# Reading an antibody design series against a bacterial WGR domain

Target, a WGR domain-containing protein from Bacteria: MRRSYRIYGIKDGGKEQFVTSVSNAADGKQAHQDMKKQGYFDVLRCRDVLGGLRFEYNLITGKKTA

Starting antibody, heavy then light variable domain: VH: QVQLQESGPGLVKPSETLSLTCTVSGGSLKHINVYLGWIRQPPGKGLEWIGSIKYDGSTYYNPSLKSRVTISVDTSKNQFSLKMNSMTAADTAVYYCARGRKFYLLSNASRYIYLPEYWGQGTLVTVSS VL: QSALTQPPSVSGAPGQRVAISCTGSSANINPYNQVHWYQQLPRTAPKLLIYGTKYHPSGVPDRFSGSQSGTSASLVITGLQPEDEADYFCQSNDNGGTRLVFGTGTKVTVL

The two are predicted to dock like this:
Amino acid sequence: MRRSYRIYGIKDGGKEQFVTSVSNAADGKQAHQDMKKQGYFDVLRCRDVLGGLRFEYNLITGKKTA
Amino acid sequence: QVQLQESGPGLVKPSETLSLTCTVSGGSLKHINVYLGWIRQPPGKGLEWIGSIKYDGSTYYNPSLKSRVTISVDTSKNQFSLKMNSMTAADTAVYYCARGRKFYLLSNASRYIYLPEYWGQGTLVTVSS
Amino acid sequence: QSALTQPPSVSGAPGQRVAISCTGSSANINPYNQVHWYQQLPRTAPKLLIYGTKYHPSGVPDRFSGSQSGTSASLVITGLQPEDEADYFCQSNDNGGTRLVFGTGTKVTVL
Repeated sequence: MRRSYRIYGIKDGGKEQFVTSVSNAADGKQAHQDMKKQGYFDVLRCRDVLGGLRFEYNLITGKKTA
Repeated sequence: QVQLQESGPGLVKPSETLSLTCTVSGGSLKHINVYLGWIRQPPGKGLEWIGSIKYDGSTYYNPSLKSRVTISVDTSKNQFSLKMNSMTAADTAVYYCARGRKFYLLSNASRYIYLPEYWGQGTLVTVSS
Repeated sequence: QSALTQPPSVSGAPGQRVAISCTGSSANINPYNQVHWYQQLPRTAPKLLIYGTKYHPSGVPDRFSGSQSGTSASLVITGLQPEDEADYFCQSNDNGGTRLVFGTGTKVTVL
């Protein structure tokens, strides 16, 4: 069974903003690379469809923060 | 949460130098994607970009104003400032400070834009004898 | 060439559609030099309304939309409401993205 995940961005310490949904690792990697390259968000946050936090990255430092 | 507030005199005599300071709260100036700017608006008229500065001190000026403008940043105080020499009545305007981001357009990875997203409330500067 | 051209004013009745044009040179508006829009309510600072031609910052209603073609951009307000009565400015970047160029401004009047 494939799982769907929701990718959010956060900037300036503000509220998370929905970016995209992904259903596979390749699309997840692409979303991460795009968000890091674009520079619009400071943080990438991934949640499952029930809203549970899966992981979080600081896009400026590249470090996983949750 | 990011907030900006201009401070400085509201009245300046002709030929004198305007000096304004912008205090930024709710976010650090030391951010690689942030730029800080000054924009003015004469009463009842449009917006004119004066110049911008990054936390590393790199400055960018409107060519029409460049000869009399200096923008500086003090990251330790979370402040940046504007000095404009040789003020005239034509310089009477509301002066805004602003904080923006650079970011790359996904359709063109070699091109980025600066976008003033957060603005101070503005301060009216009147040039009068 | 340091300003983008907008109509001085447009008007519409509540519920109607209005459109605001923003015209520049090929150096000011092109696929690599996209247009942003600001709303300025009376006696307030400009507020970012549209960035990158068509994207919304958080909190901007869907009735505001933007587009760009050739050397022109357009802001469309559908379902016009009394609180939309304001000045609207377009903005692009110049000189490799380091200079800001604003439009001449358009006053929207709600009849």

WGR domains take their name from a conserved tryptophan-glycine-arginine motif. The site in question joins several small surfaces of the target. Lys11 and Asp12 sit in one loop. Asp34, Met35, Lys36, Lys37 and Gln38 lie on a helix that runs into a second loop, made of Gly39, Tyr40 and Phe41. Val19 and Asp42 are on strands, and Ile60 is in another loop. The patch therefore mixes both charges with exposed backbone and a few greasy or aromatic side chains.

Nothing here has been tested at the bench: the structures are computed, and each effect is called from a structure prediction model's score for the interface. For the starting antibody, the model finds no binding pose it trusts. Residues are numbered sequentially along each chain, and "the parent" is the best design so far.

## 1. Heavy Gly26 and Tyr104, light Tyr51

This design has isoleucine in place of heavy Gly26 (CDR-H1), alanine in place of heavy Tyr104 (CDR-H3) and glutamate in place of light Tyr51 (framework). It scores level with the parent, so the starting antibody stays the parent. Neither version has a trustworthy pose, so there are no old or new contacts to compare. The chemistry does shift a good deal: two aromatic rings go, and a negative charge arrives on the light chain. A level score may mean that these changes do little, or that they offset one another.

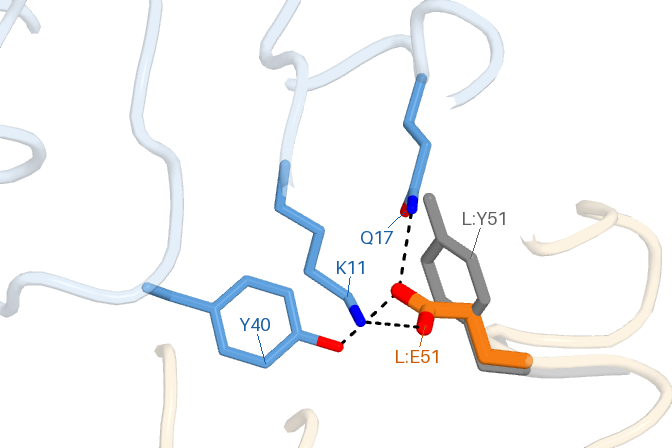
Close-up of glutamate in place of light Tyr51, with the old binder laid onto the new pose; the old side chain is gray, the new one orange, and target residues Lys11, Gln17 and Tyr40 are blue. The close-ups each come from a single predicted structure, whose polar contacts are dashed; the text goes by what most predictions agree on, which may be fewer bonds.

## 2. Heavy Arg101 and Leu106

Here methionine stands in place of heavy Arg101 and lysine in place of heavy Leu106, both in CDR-H3. The design scores below the parent, which is kept. With no reliable pose on either side, the cause can't be read from contacts. One mutation removes a positive charge and the other adds one five residues along, so the loop's total charge is unchanged while its distribution is not. The placement of that charge may matter, but the pair doesn't show which mutation hurts.

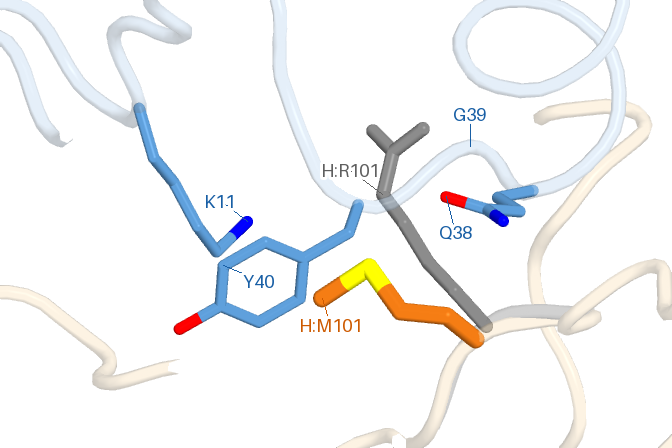
Close-up of methionine in place of heavy Arg101, with the old binder laid onto the new pose and target residues Lys11, Gln38, Gly39 and Tyr40 drawn.

## 3. Heavy Arg101, Phe103 and Tyr104

Three CDR-H3 mutations come together: isoleucine in place of heavy Arg101, tyrosine in place of heavy Phe103 and isoleucine in place of heavy Tyr104. The trio underperforms the parent in silico and is dropped. Position 101 again loses its positive charge, position 103 keeps its ring but gains a hydroxyl, and position 104 swaps a ring for a branched aliphatic chain. Losing the arginine's charge is a plausible factor, though the model offers no dependable contacts to support it.

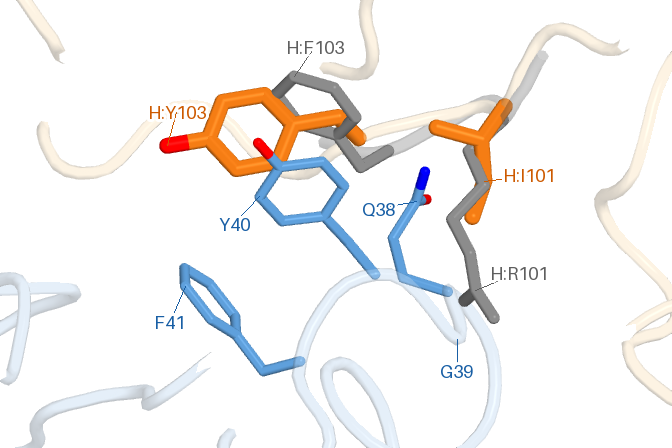
Close-up of isoleucine in place of heavy Arg101 and tyrosine in place of heavy Phe103, with the old binder laid onto the new pose and target residues Gln38, Gly39, Tyr40 and Phe41 drawn.

## 4. Heavy Phe103 and Ala109

Tyrosine in place of heavy Phe103 returns, now with glycine in place of heavy Ala109, also in CDR-H3. The design comes out behind in the prediction, and the parent stands. Tyrosine is more polar than phenylalanine, while glycine generally makes a loop more flexible. Either could be unwelcome, but they are tested as a pair and no settled pose exists to separate them.

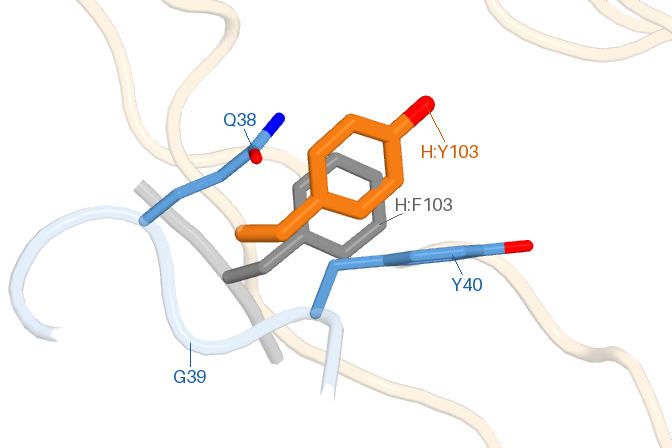
Close-up of tyrosine in place of heavy Phe103, with target residues Gln38, Gly39 and Tyr40 drawn.

## 5. Heavy His31 and Arg99

Glutamate replaces heavy His31 in CDR-H1, and tyrosine replaces heavy Arg99 in CDR-H3. Together they are predicted to impair binding, so neither is carried forward. Both push the antibody's charge the same way: one adds a negative charge and the other removes a positive one. That shift may be unhelpful beside a site containing aspartates, although the model gives no firm contacts for either residue, before or after.

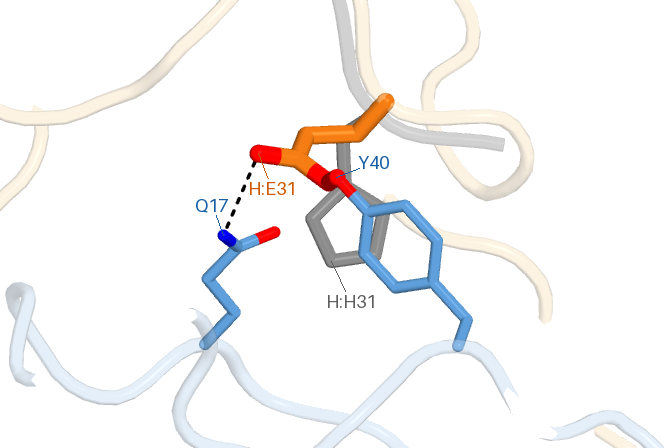
Close-up of glutamate in place of heavy His31, with the old binder laid onto the new pose and target residues Gln17 and Tyr40 drawn.

## 6. Heavy Arg99 and Phe103

This design puts alanine in place of heavy Arg99 and leucine in place of heavy Phe103. It is inferior to the parent by the score, and the parent remains. Alanine cuts a long, charged side chain down to a stub. Leucine stays greasy but gives up the aromatic ring. Lost charge, lost reach and lost aromaticity are all possible reasons, and without a credible pose they can't be ranked.

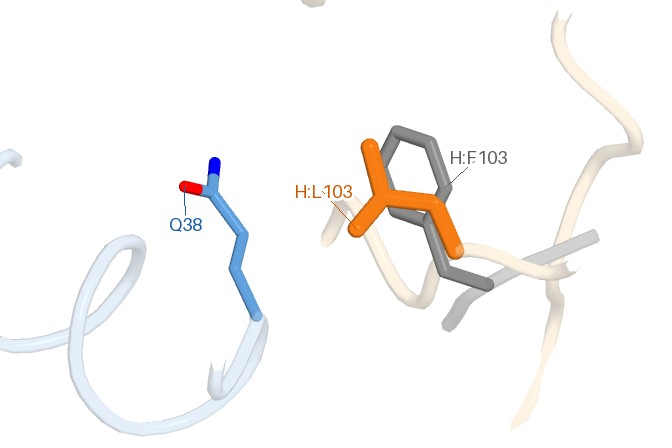
Close-up of leucine in place of heavy Phe103, with the old binder laid onto the new pose and target residue Gln38 drawn.

## 7. Heavy Leu106 and Glu117, light Tyr51

Aspartate in place of heavy Leu106 and arginine in place of heavy Glu117 alter CDR-H3, while histidine in place of light Tyr51 alters the framework. The trio scores below the parent and is set aside. The largest chemical change is at 117, where the charge flips from negative to positive; at 106, a greasy side chain becomes an acid. Misplaced charge is a reasonable suspicion, but the contacts remain undefined.

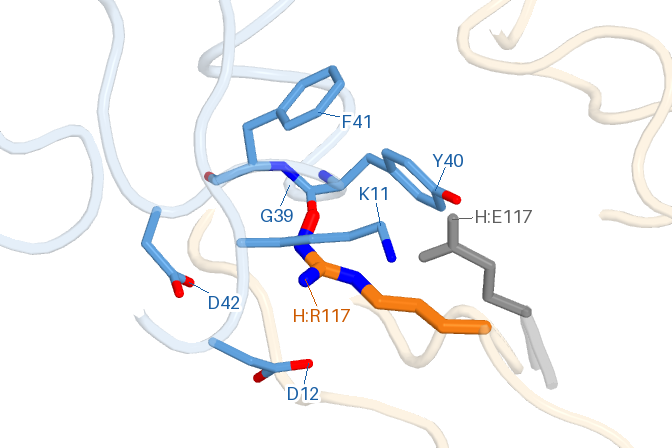
Close-up of arginine in place of heavy Glu117, with the old binder laid onto the new pose and target residues Lys11, Asp12, Gly39, Tyr40, Phe41 and Asp42 drawn.

## 8. Heavy His31 and Ala109

Asparagine takes the place of heavy His31, and phenylalanine the place of heavy Ala109. The result is worse than the parent by the score, so the starting antibody is still the one to build on. Asparagine is a modest, polar substitute for histidine. Phenylalanine is far bulkier than alanine, and that bulk may disturb CDR-H3. No trusted pose is available to test the idea.

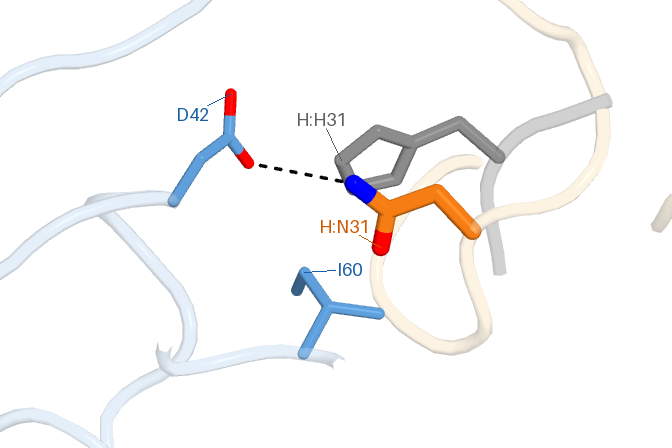
Close-up of asparagine in place of heavy His31, with target residues Asp42 and Ile60 drawn.

## 9. Heavy Asn33 and Tyr104, light Tyr55

Histidine replaces heavy Asn33 in CDR-H1, glutamine replaces heavy Tyr104 in CDR-H3, and arginine replaces light Tyr55 in CDR-L2. This design outperforms the parent in silico by a wide margin and becomes the new parent, carrying all three mutations. It also has a pose the model trusts. Heavy His33 lies against the target's Gly39, and heavy Gln104 hydrogen-bonds to Gln38, backbone to backbone. Light Arg55 has no lasting contact with the target. Because Gln104's bond doesn't use its side chain, it can't by itself explain why glutamine suits the position. The credit belongs to the trio.

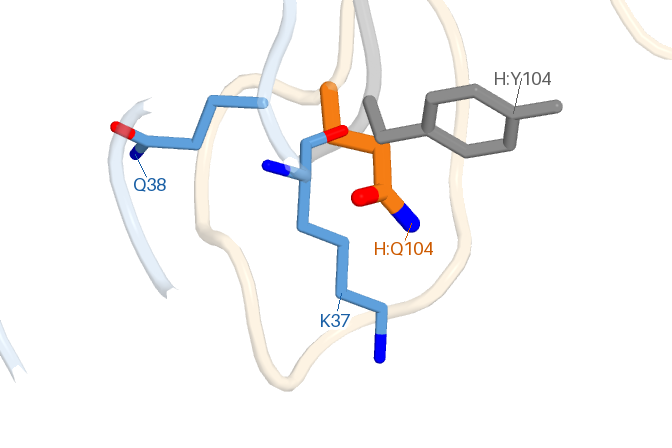
Close-up of glutamine in place of heavy Tyr104, with target residues Lys37 and Gln38 drawn.

## 10. Heavy Ile32, Arg99 and Tyr112

Leucine in place of heavy Ile32 (CDR-H1) joins methionine in place of heavy Arg99 and aspartate in place of heavy Tyr112 (both CDR-H3). The design scores far below the parent and is rejected. In the parent, Ile32 rests against the target's Ile60, Arg99 forms a salt bridge with Asp12, and Tyr112 grazes Lys37. In the variant, the model no longer settles on a pose. Methionine carries no charge, so it can't replace the salt bridge; that probably contributes, but the other two mutations may as well.

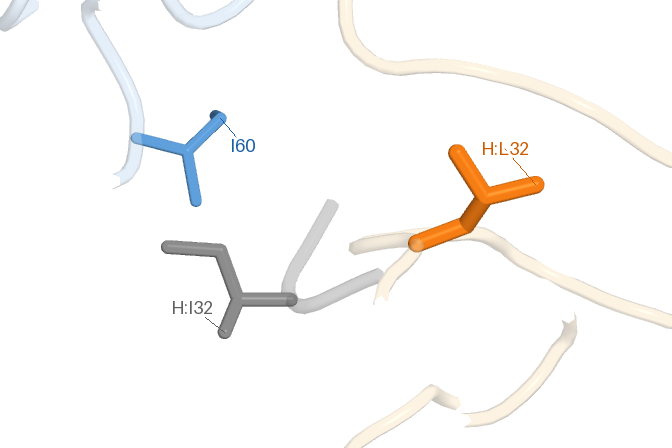
Close-up of leucine in place of heavy Ile32, with the variant laid onto the earlier design's pose and target residue Ile60 drawn.

## 11. Heavy Arg101 and Leu105, light Tyr51

Glycine replaces both heavy Arg101 and heavy Leu105 in CDR-H3, and phenylalanine replaces light Tyr51. The trio is predicted to impair binding severely, so the parent is unchanged. In that parent, Arg101 forms salt bridges with the target's Asp12 and Asp42, hydrogen-bonds to the backbone of Gly39 and Tyr40, and lies against Tyr40 and Lys11, despite sharing Lys11's charge. Leu105 hydrogen-bonds to Gln38 through its own backbone, and light Tyr51 rests on Tyr40. The variant has no reliable pose. Glycine has no side chain to do Arg101's work, which is the likeliest contributor, though not an isolated one.

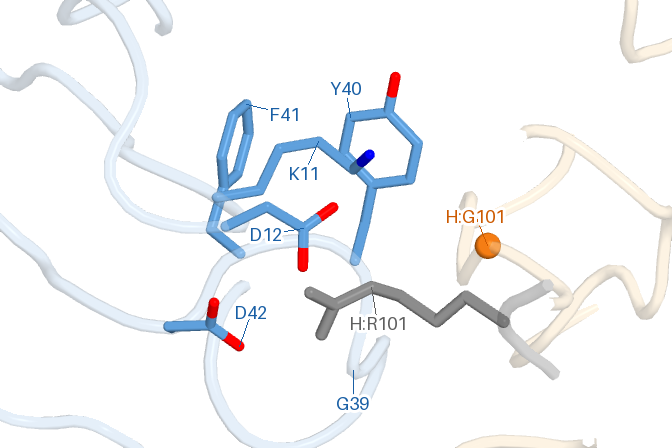
Close-up of glycine in place of heavy Arg101, with the variant laid onto the earlier design's pose and target residues Lys11, Asp12, Gly39, Tyr40, Phe41 and Asp42 drawn.

## 12. Heavy His31 and Ser107

Asparagine in place of heavy His31 is tried again, this time with leucine in place of heavy Ser107 in CDR-H3. The pair comes out ahead in the prediction and becomes the parent. Asn31 keeps histidine's hydrogen bond to the target's Asp42 and also touches Ile60. At 107, serine's hydrogen bond to Asp34 and its backbone's bond to Lys37 disappear, while leucine nestles against Asp34, Met35 and Gln38. Elsewhere, heavy Val2 now meets Asp12, and Gln104 gains contact with Gln38; Ile32 leaves Ile60, and Leu105 loses its backbone bond to Gln38. Leucine's greasier surface beside Met35 may outweigh the lost polar contacts, but the two mutations are not separated.

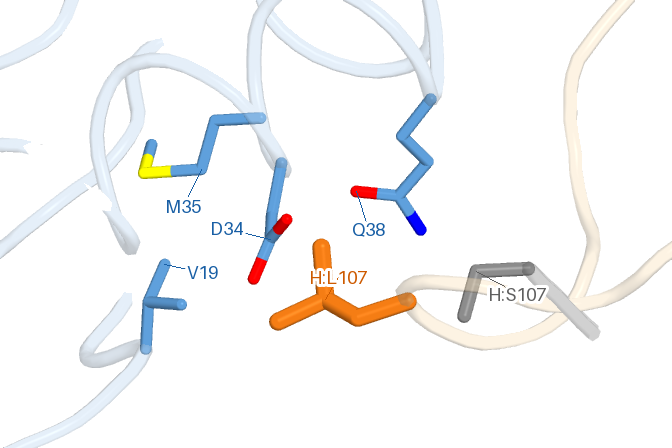
Close-up of leucine in place of heavy Ser107, with the old binder laid onto the new pose and target residues Val19, Asp34, Met35 and Gln38 drawn.

## 13. Heavy Phe103, Leu106 and Tyr114

Three CDR-H3 residues change: isoleucine replaces heavy Phe103, asparagine replaces heavy Leu106, and isoleucine replaces heavy Tyr114. The design scores below the parent, which is retained. Phe103 lies over the target's Gly39 and Tyr40, whereas Ile103 reaches only Tyr40. Leu106's light touch on Gln38 vanishes, and position 114 makes no stable contact in either version. Gln104 also loses its contacts with Gln38, and Tyr112 its side-chain hydrogen bond to the backbone of Lys37. New contacts from heavy Leu107 to Lys37, and from heavy Leu115 and light Tyr51 to Tyr40, don't make up the difference. Losing the flat aromatic ring at 103 is a likely factor.

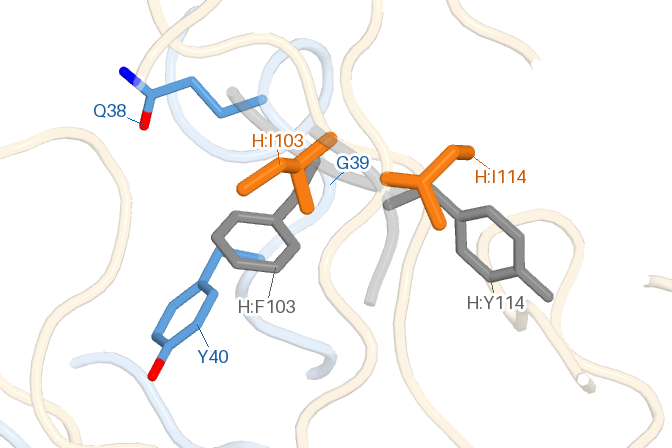
Close-up of isoleucine in place of heavy Phe103 and of heavy Tyr114, with target residues Gln38, Gly39 and Tyr40 drawn.

## 14. Heavy Leu106 and Leu107

Asparagine in place of heavy Leu106 reappears, paired with methionine in place of heavy Leu107. This design is superior to the parent by the score and takes over as parent. Position 106 makes the same faint contact with the target's Gln38 before and after. Met107 stays against Asp34 and Gln38 but gives up leucine's contact with Met35. The listed contacts therefore don't explain the gain. Methionine is still greasy, and more flexible than leucine, so the character of the position is at least preserved.

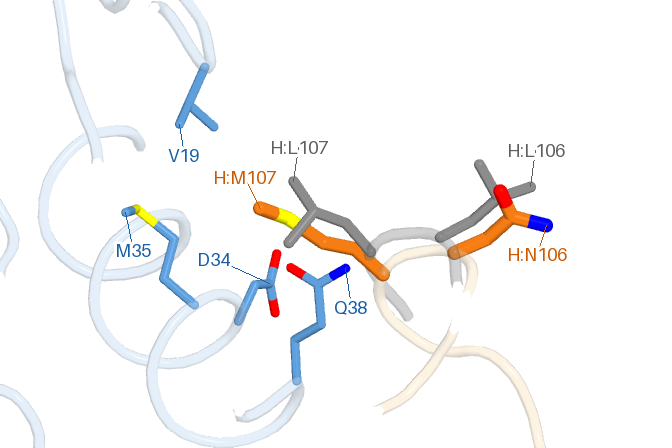
Close-up of methionine in place of heavy Leu107 and asparagine in place of heavy Leu106, with target residues Val19, Asp34, Met35 and Gln38 drawn.

## 15. Heavy Ser58 and Phe103

Arginine replaces heavy Ser58 in CDR-H2, and histidine replaces heavy Phe103. The pair falls far behind the parent in the prediction and is discarded. Ser58 makes no lasting contact in the parent, while Phe103 covers the target's Gly39 and Tyr40. The variant loses its trustworthy pose altogether. Histidine keeps a ring, but a smaller and more polar one, which may suit this spot poorly; the added arginine could also share the blame.

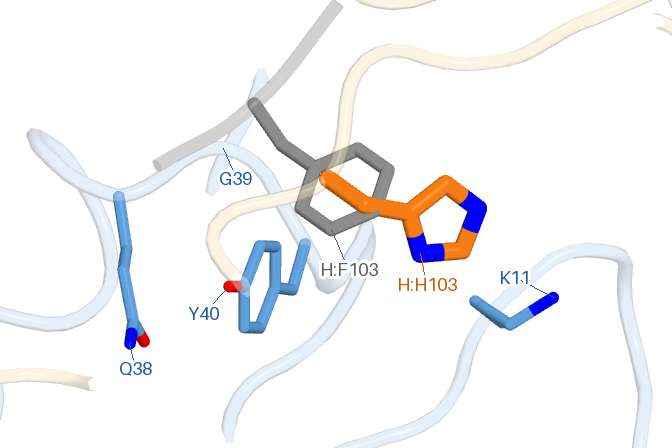
Close-up of histidine in place of heavy Phe103, with target residues Lys11, Gln38, Gly39 and Tyr40 drawn.

## The best design and what this target wants

The best design overall is the one from trial 14, predicted to be far better than the starting antibody: VH: QVQLQESGPGLVKPSETLSLTCTVSGGSLKNIHVYLGWIRQPPGKGLEWIGSIKYDGSTYYNPSLKSRVTISVDTSKNQFSLKMNSMTAADTAVYYCARGRKFQLNMNASRYIYLPEYWGQGTLVTVSS VL: QSALTQPPSVSGAPGQRVAISCTGSSANINPYNQVHWYQQLPRTAPKLLIYGTKRHPSGVPDRFSGSQSGTSASLVITGLQPEDEADYFCQSNDNGGTRLVFGTGTKVTVL

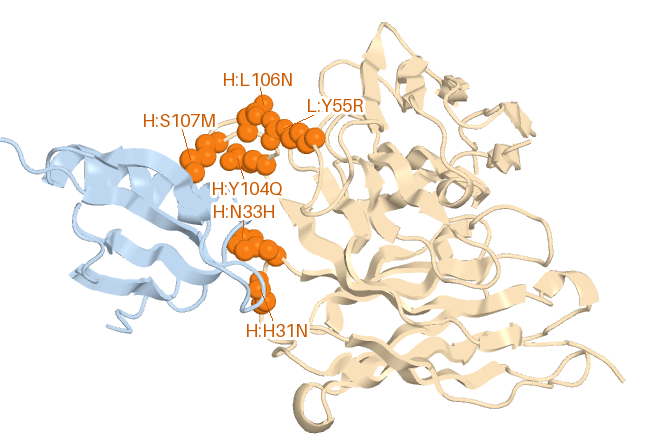
The whole final complex, with the target pale blue, the binder pale orange, and the side chains that differ from the start shown as orange spheres.

The predictions favor an interface carried mostly by the heavy chain, with CDR-H3 at its center. Arg101 is the hub: a long, positive side chain that reaches Asp12, Asp42 and the backbone of Gly39 and Tyr40. Arg99 adds a second salt bridge to Asp12. Every replacement tried at either position lowers the score, though always alongside other mutations. Glu117 supplies the opposite charge for the target's Lys11, and the one design that reverses it also scores lower.

Position 103 seems to want phenylalanine against Gly39 and Tyr40. Tyrosine, leucine, isoleucine and histidine all appear only in designs that fall behind, again never alone. Position 107, beside Asp34 and Gln38, favors a greasy side chain: leucine and then methionine each arrive in an improved design.

In CDR-H1, a small polar residue at 31 can hydrogen-bond to Asp42, but asparagine there appears in one losing pair and one winning pair, so its partners matter. His33 and Gln104 belong to the trio that first gives a trusted pose, and their separate shares are unknown. Asparagine at 106 has a similarly mixed history.

What the predictions advise against is stripping charge from 99 or 101, reversing it at 117, or giving up phenylalanine at 103. Single-mutation variants would be the clearest next test of each lesson.